Mutating a minibinder against a DUF4402 domain-containing protein

The target is a DUF4402 domain-containing protein from Bacteroidota.

Target sequence: MKLKEPIIYLTFFMIPCAIFSQSTIAVTLPLVTLMDIEPAGTFTLNFTAPTEAGQALTVPPANTTKWVNYTSAIASGGLTRRITASINQLIPGVSIRIQAAAASGAGGGVLGTSSGLVTLSTTATNIITGIGGAFTGTGANNGHRLTISLAVSTYANLSAHTNTPIVITYTITE

Starting binder sequence: DELVERLKEKGITVFIEYDEKTGLYYVEYLKLVSPKMAKYTVYIYPMTKEEVEELLKELLKNN

The predicted pose of the binder on its target:
């Protein structure tokens, strides 16, 4: 028989559960599209005279010193990225071609696939496709090595050119 | 210098290389177009200083 502390209650035991239930983690996966051609600097490609009369002009060796580096982060369910290339003008009788090698080096993720040997024009044309969330690593020897070459497309259309102002534009986009 | 900084404010990073043997310059630039697009432009021919300045002014005008 003894009625106890009618009032004692429990007021005191508001357990400090708040100490661990208030922790949350926010994760942000930003949309990122970055590209670079490494190393910086130029190269030239010049036809030269043949060594014997009656021979065609000598095509220069391809340039192989440039690498494409990129960082791509895409939204969930988002489109993959591609890299296109274009030139500002055509040279009559001459094709400018580019080929991206398979990705190599320090990169990771869903790296892109080469489009093979591509003849450049004033229209942007894919050189690498299917880039997902990926990074190549930075600098030469990382990403896709570029082979840039000249070919004679129509010899009868050749005319003398000196320092033709060619501009190459690479675009990474969806 | 001043043009390069103004371009950088517009999302355009310019790279200029001077060739001491010829006294001429080579220009490349990176343009951040949107969160989903970037462009890298390479001028594979040399320029005088005046041509570089004209190019940078044109880039500012068109962007």
């Amino acid at each position: 028989m003894k009625l106890k502390e009618p009032i004692i209650y429990l007021t005191f035991f508001m357990i400090p559960c708040a100490i661990f239930s208030q922790s949350t983690i926010a994760v942000t996966l930003p949309l990122v599209t970055l590209m670079d051609i490494e190393p910086a600097g130029t190269f030239t490609l010049n036809f030269t005279a043949p060594t014997e009369a009656g021979q065609a002009l000598t095509v220069p060796p391809a340039n192989t010193t440039k690498w494409v580096n990129y960082t791509s982060a895409i939204a969930s369910g988002g489109l993959t990225r591609r890299i296109t290339a274009s030139i500002n003008q055509l040279i009559p009788g001459v094709s400018i071609r580019i080929q991206a090698a398979a990705a190599s080096g320090a990169g990771g993720g869903v790296l892109g696939t080469s489009s093979g040997l591509v003849t450049l024009s004033t229209t942007a044309t894919n050189i690498i496709t299917g880039i997902g969330g990926a990074f190549t690593g930075t600098g030469a020897n990382n990403g896709h090595r570029l082979t840039i070459s000249l070919a004679v497309s129509t010899y009868a259309n050749l005319s003398a050119h000196t320092n033709t102002p060619i501009v190459i534009t690479y675009t990474i986009t969806e | 210098d001043e043009l390069v900084e103004r371009l950088k404010e517009k999302g355009i990073t310019v790279f200029i290389e001077y060739d001491e043997k010829t006294g001429l310059y080579y220009v490349e630039y990176l343009k951040l177009v949107s969160p989903k697009m970037a462009k890298y432009t390479v001028y594979i021919y040399p320029m005088t200083k005046e041509e570089v300045e004209e190019l940078l002014k044109e880039l500012l005008k068109n962007n």

Nothing here is measured in a lab: every structure and every effect on binding is a computed prediction.

1. Q: What effect does I44A have on the binder's affinity for the target?
A: Predicted affinity increases. Ile44, in the loop after the binder's third strand, makes a backbone hydrogen bond with the target's Ile166 and packs against Ile166 and Ile168. Alanine keeps both interactions with Ile166 but no longer reaches Ile168. A lost contact does not explain a gain, though the branched isoleucine may be an awkward fit here. The I44A mutant becomes the baseline.

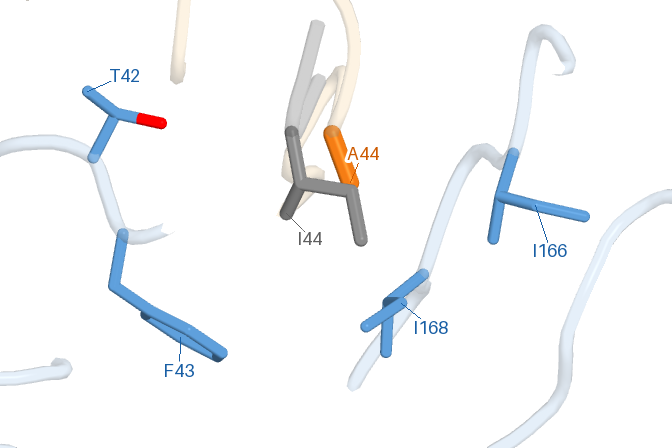
I44A near the target's Thr42, Phe43, Ile166 and Ile168, with the old side chain in gray, the new one in orange and target residues in blue. Each close-up shows one of several predicted models, with close polar atoms joined by dashes; the description keeps to bonds found in a majority of the models.

2. Q: If the baseline acquires Y45D, which way does binding move?
A: Downward, by the prediction. The binder's Tyr45, in the same loop, rests on the target's Pro165 and Ile166. Aspartate trades that packing for a hydrogen bond to the Ile166 backbone. Elsewhere, the binder's Glu28 gains a salt bridge to the target's Lys66, and its Leu32 and Val42 meet the target's Leu34 and Tyr170. These additions do not compensate, probably because a small, charged group is a poor cover for two nonpolar residues. Tyr45 stays.

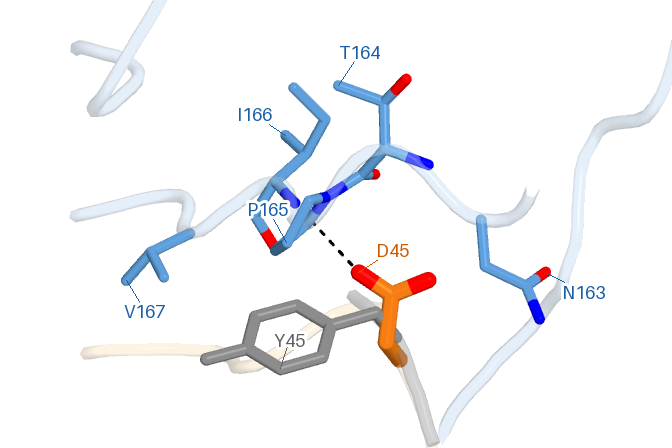
Y45D beside the target's Pro165, Ile166 and Val167.

3. Q: Would binding suffer if Y43F were made?
A: No, it is predicted to hold steady. Tyr43, on the binder's third strand, packs against the target's Val167, and phenylalanine does the same. The two differ only by a hydroxyl, so the ring appears sufficient for this contact. With nothing gained, the baseline keeps tyrosine.

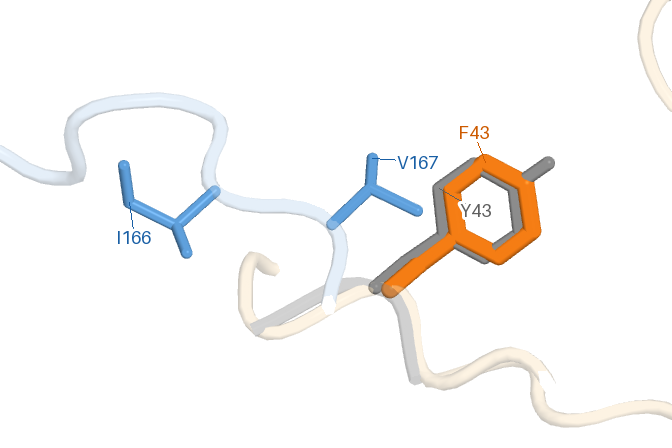
Y43F with the target's Ile166 and Val167.

4. Q: Might the A38D mutant bind more poorly?
A: Yes, much poorer binding is expected. Ala38, on the binder's third strand, pairs backbone to backbone with the target's Ile172. Aspartate preserves that bond and adds one to the backbone of the target's Met35. The likely trouble is that a larger, charged side chain is pushed between closely paired chains, where it must shed water at a cost the new bond cannot repay. The mutation is dropped.

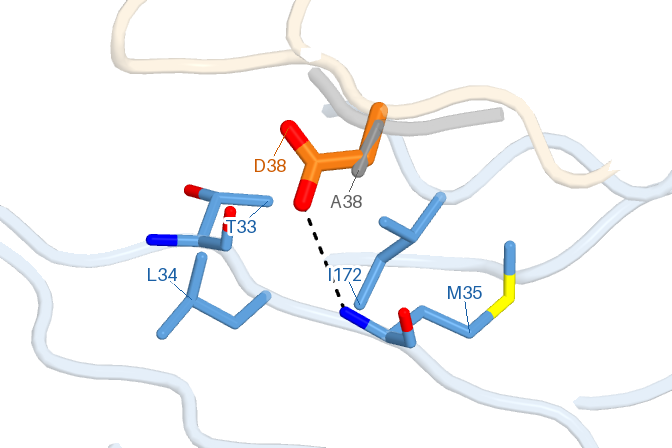
A38D among the target's Thr33, Leu34, Met35 and Ile172.

5. Q: Following K36R, how does the binder compare with the baseline?
A: It is predicted to bind comparably. Lys36, in the loop before the binder's third strand, lies against the target's Glu174 and forms a salt bridge with it. Arginine carries the same charge, keeps both interactions and also touches the target's Leu31. That extra contact seems to count for little, and Lys36 remains.

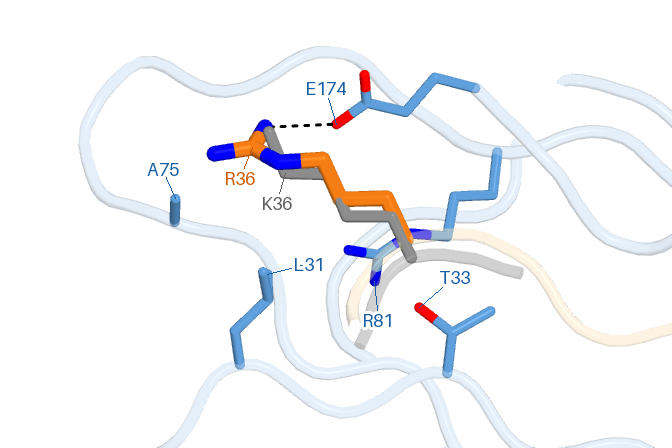
K36R near the target's Leu31, Arg81 and Glu174.

6. Q: How does M37Y affect affinity for the target?
A: Computed affinity falls sharply. Met37, on the binder's third strand, lies across the target's Thr171 and Thr173. Tyrosine touches the same threonines, and the binder's Leu32 picks up the target's Leu34, so the contacts alone do not account for the drop. One possibility is that flexible methionine molds to this surface in a way a rigid ring cannot. The baseline keeps Met37.

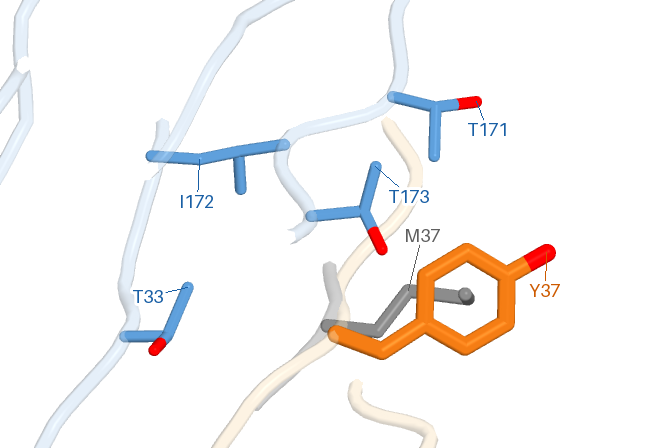
M37Y beside the target's Thr171, Ile172 and Thr173.

7. Q: Suppose the baseline takes on A38Y: where does binding go?
A: Steeply downward, most likely. The binder's Ala38 makes a backbone hydrogen bond with the target's Ile172, but with tyrosine the binder cannot be placed reliably, so there are no new contacts to interpret. Since both a charged and an aromatic replacement fare badly, the simplest inference is that this spot has little room beyond a methyl group. Alanine is retained.

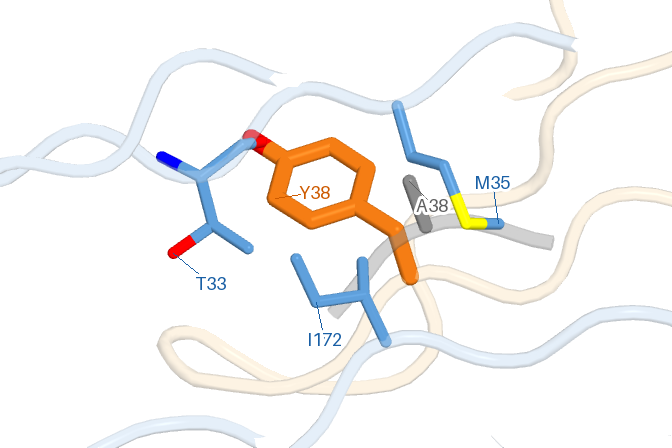
A38Y with the target's Thr33, Met35 and Ile172.

8. Q: Does binding suffer with K36I?
A: No, modelled binding stays about level. Isoleucine in this binder loop still packs against the target's Glu174, but it has no charge and loses lysine's salt bridge. Taken with the arginine mutant, this suggests that the ion pair contributes little, as is common for charges exposed to water. The baseline is unchanged.

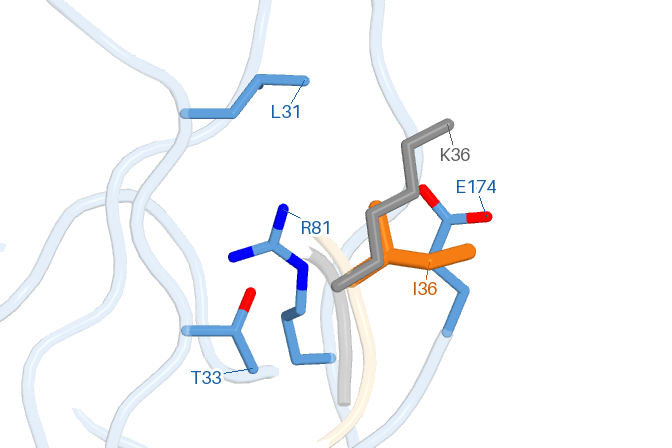
K36I near the target's Leu31, Arg81 and Glu174.

9. Q: Should weaker binding be expected from the Y45H mutant?
A: Yes, the prediction is weaker. The binder's Tyr45 covers both Pro165 and Ile166 of the target, whereas histidine contacts only Pro165. A hydrogen bond appears between the binder's Thr41 and the target's Thr169 without rescuing the mutant. Histidine's smaller, more polar ring probably covers too little of the nonpolar patch, and it is not adopted.

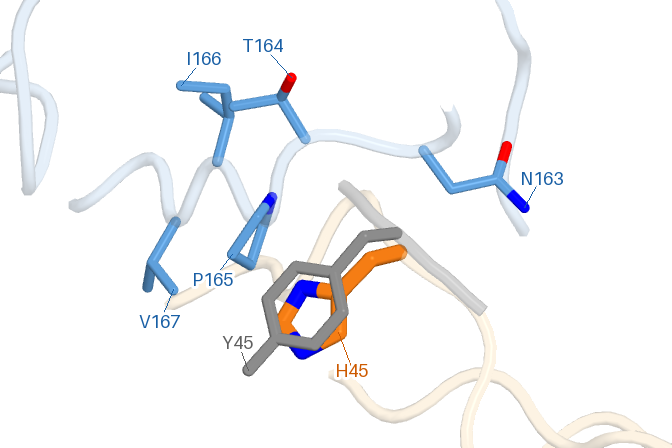
Y45H beside the target's Pro165, Ile166 and Val167.

10. Q: How does the Y45R mutant measure up to the baseline?
A: It is predicted to bind far worse. With arginine in place of the binder's Tyr45, which sits on the target's Pro165 and Ile166, no trustworthy arrangement of the complex emerges. Any reason is therefore tentative, but a long, flexible, charged side chain may be unable to replace a broad aromatic face. Tyrosine is kept.

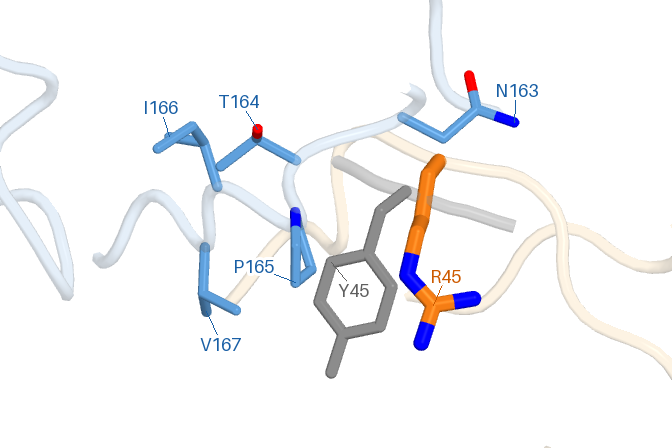
Y45R with the target's Pro165, Ile166 and Val167.

11. Q: What does Y45S do to affinity?
A: Affinity is computed to decrease. Like histidine, serine at binder position 45 keeps the contact with the target's Pro165 and gives up tyrosine's packing on Ile166. Serine is uncharged, so unwanted charge cannot be the whole story at this position. The results point to a need for a large, mostly nonpolar surface spanning both target residues, and Tyr45 again stays.

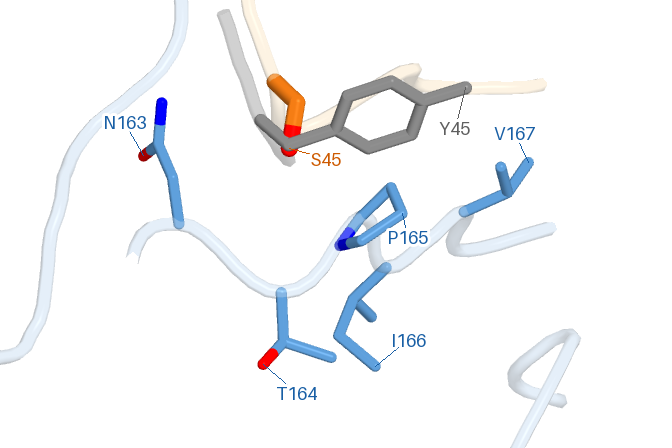
Y45S beside the target's Pro165, Ile166 and Val167.

12. Q: In which direction would K39L move the baseline's binding?
A: Downward, according to the prediction. Lys39, on the binder's third strand, packs against the target's Thr171. Leucine touches both Thr171 and Thr169, while the binder's Leu32 gains packing on the target's Leu34 and its Thr41 a hydrogen bond to Thr169. These added contacts leave the loss unexplained, although lysine's flexibility and polar tip may suit the threonine hydroxyls better. The mutation is set aside.

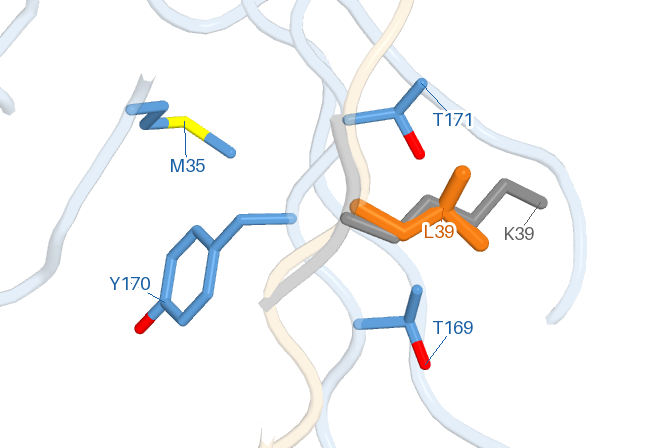
K39L near the target's Thr169, Tyr170 and Thr171.

13. Q: If Y40R were made, would binding be harmed?
A: Yes, it is expected to suffer badly. Tyr40, on the binder's third strand, packs against the target's Asp36, Ile37 and Tyr170 and pairs with the Tyr170 backbone. Arginine keeps the backbone bond and the Asp36 contact, adding a salt bridge there, but loses the packing on Ile37 and Tyr170. The binder's Val42 now touches Tyr170, yet its Ala44 stops packing on the target's Ile166 and its Glu28 ends up near the like-charged Asp36. An ion pair seems a poor exchange for a well-seated aromatic ring, and Tyr40 remains.

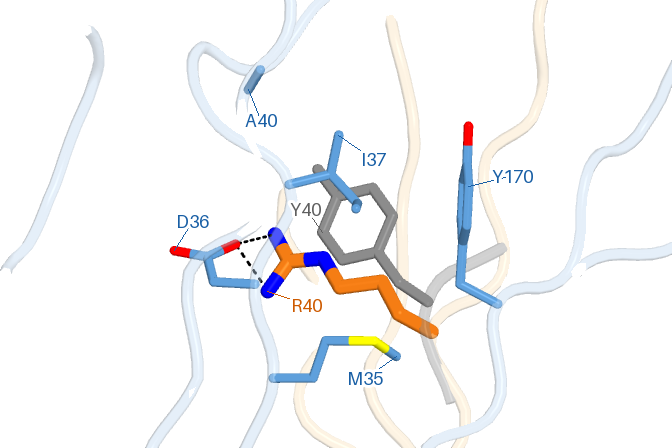
Y40R among the target's Asp36, Ile37 and Tyr170.

14. Q: Might the T41V mutant bind the target less well?
A: No, it is expected to bind better. In the baseline, Thr41 on the binder's third strand only grazes the target's Val167, Ile168 and Thr169, without the hydrogen bond to Thr169 seen in the starting design. Valine replaces the hydroxyl with a methyl and packs against Thr169. It probably helps by offering a more nonpolar surface while keeping a branched shape that favors strands. This mutant, with Val41 and Ala44, becomes the baseline.

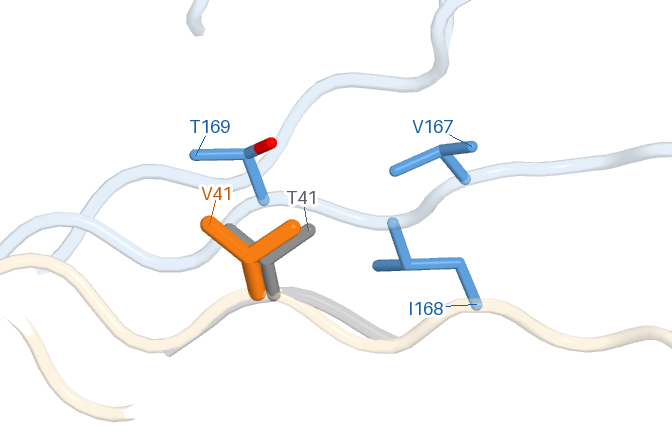
T41V beside the target's Val167, Ile168 and Thr169.

15. Q: After L32I, how does binding compare with that of the baseline?
A: The two are predicted to be similar. Leu32, on the binder's second strand, only brushes the target's Leu34, and isoleucine does no more. Exchanging nonpolar side chains of equal size at so light a contact plausibly changes little. Leucine stays.

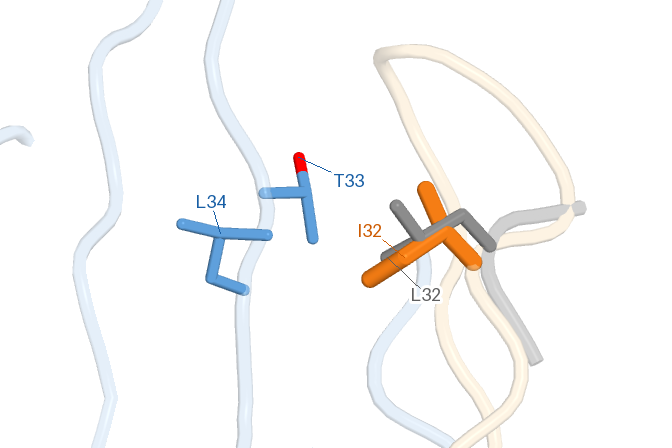
L32I near the target's Thr33 and Leu34.

16. Q: What is the effect of A44W on affinity?
A: Modelled affinity rises. The binder's Ala44 touches only the target's Ile166. Tryptophan keeps that packing and the backbone bond, reaches the target's Phe43, Leu45, Ile96 and Ile168, and hydrogen bonds to the Phe43 backbone. The binder's Leu32 also settles on the target's Leu34, and its Pro35 and Lys36 on Leu31. The flat ring appears to fill a hydrophobic pocket while its NH finds a partner. Since alanine outperforms isoleucine here, shape probably matters as well as size. The mutant with Val41 and Trp44 becomes the baseline.

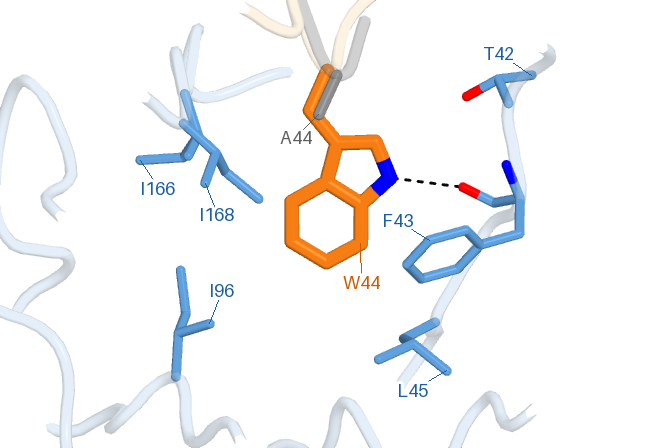
A44W among the target's Phe43, Leu45, Ile96, Ile166 and Ile168.

17. Q: If this baseline acquires L32I, which way does binding move?
A: Probably nowhere; the prediction stays flat. The binder's Leu32 now packs against the target's Leu34, and isoleucine makes the same contact. Even with the two residues closer, the position of the side chain's branch seems unimportant. Leu32 is kept.

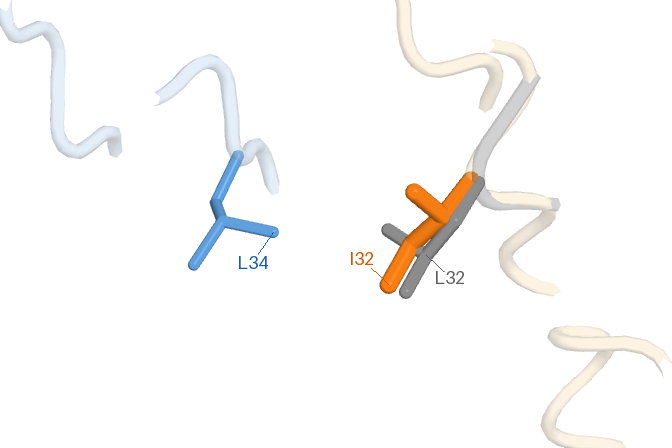
L32I next to the target's Leu34.

The best design overall differs from the start by T41V and I44W, the latter reached by way of alanine. It is predicted to bind far better than the starting binder, with a confidently modelled interface.

Final binder sequence: DELVERLKEKGITVFIEYDEKTGLYYVEYLKLVSPKMAKYVVYWYPMTKEEVEELLKELLKNN

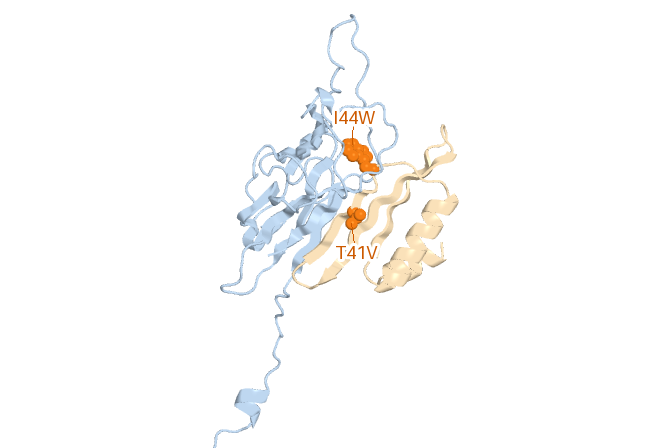
The whole final complex, with the target in pale blue, the binder in pale orange and the side chains that differ from the start as orange spheres.

What this target wants, as far as the predictions show, is a strand laid antiparallel to its own, with binder residues 38, 40, 42 and 44 bonded through the backbone to the target's Ile172, Tyr170, Ile168 and Ile166. Along it they favor three aromatic anchors: Trp44 in the pocket around the target's Phe43, Leu45 and Ile96, Tyr40 against Ile37 and Tyr170, and Tyr45 over Pro165 and Ile166. They also favor small alanine at binder position 38, flexible methionine at 37, lysine over leucine at 39 and valine over threonine at 41, although valine's packing on Thr169 is not evident in the final model.

Other binder positions are more tolerant: 43 accepts tyrosine or phenylalanine, 32 leucine or isoleucine, and 36 lysine, arginine or isoleucine. The predictions argue against bulk or charge at 38, tyrosine at 37, arginine at 40, and small or charged side chains at 45. A new hydrogen bond or salt bridge never makes up for lost aromatic packing in these mutants.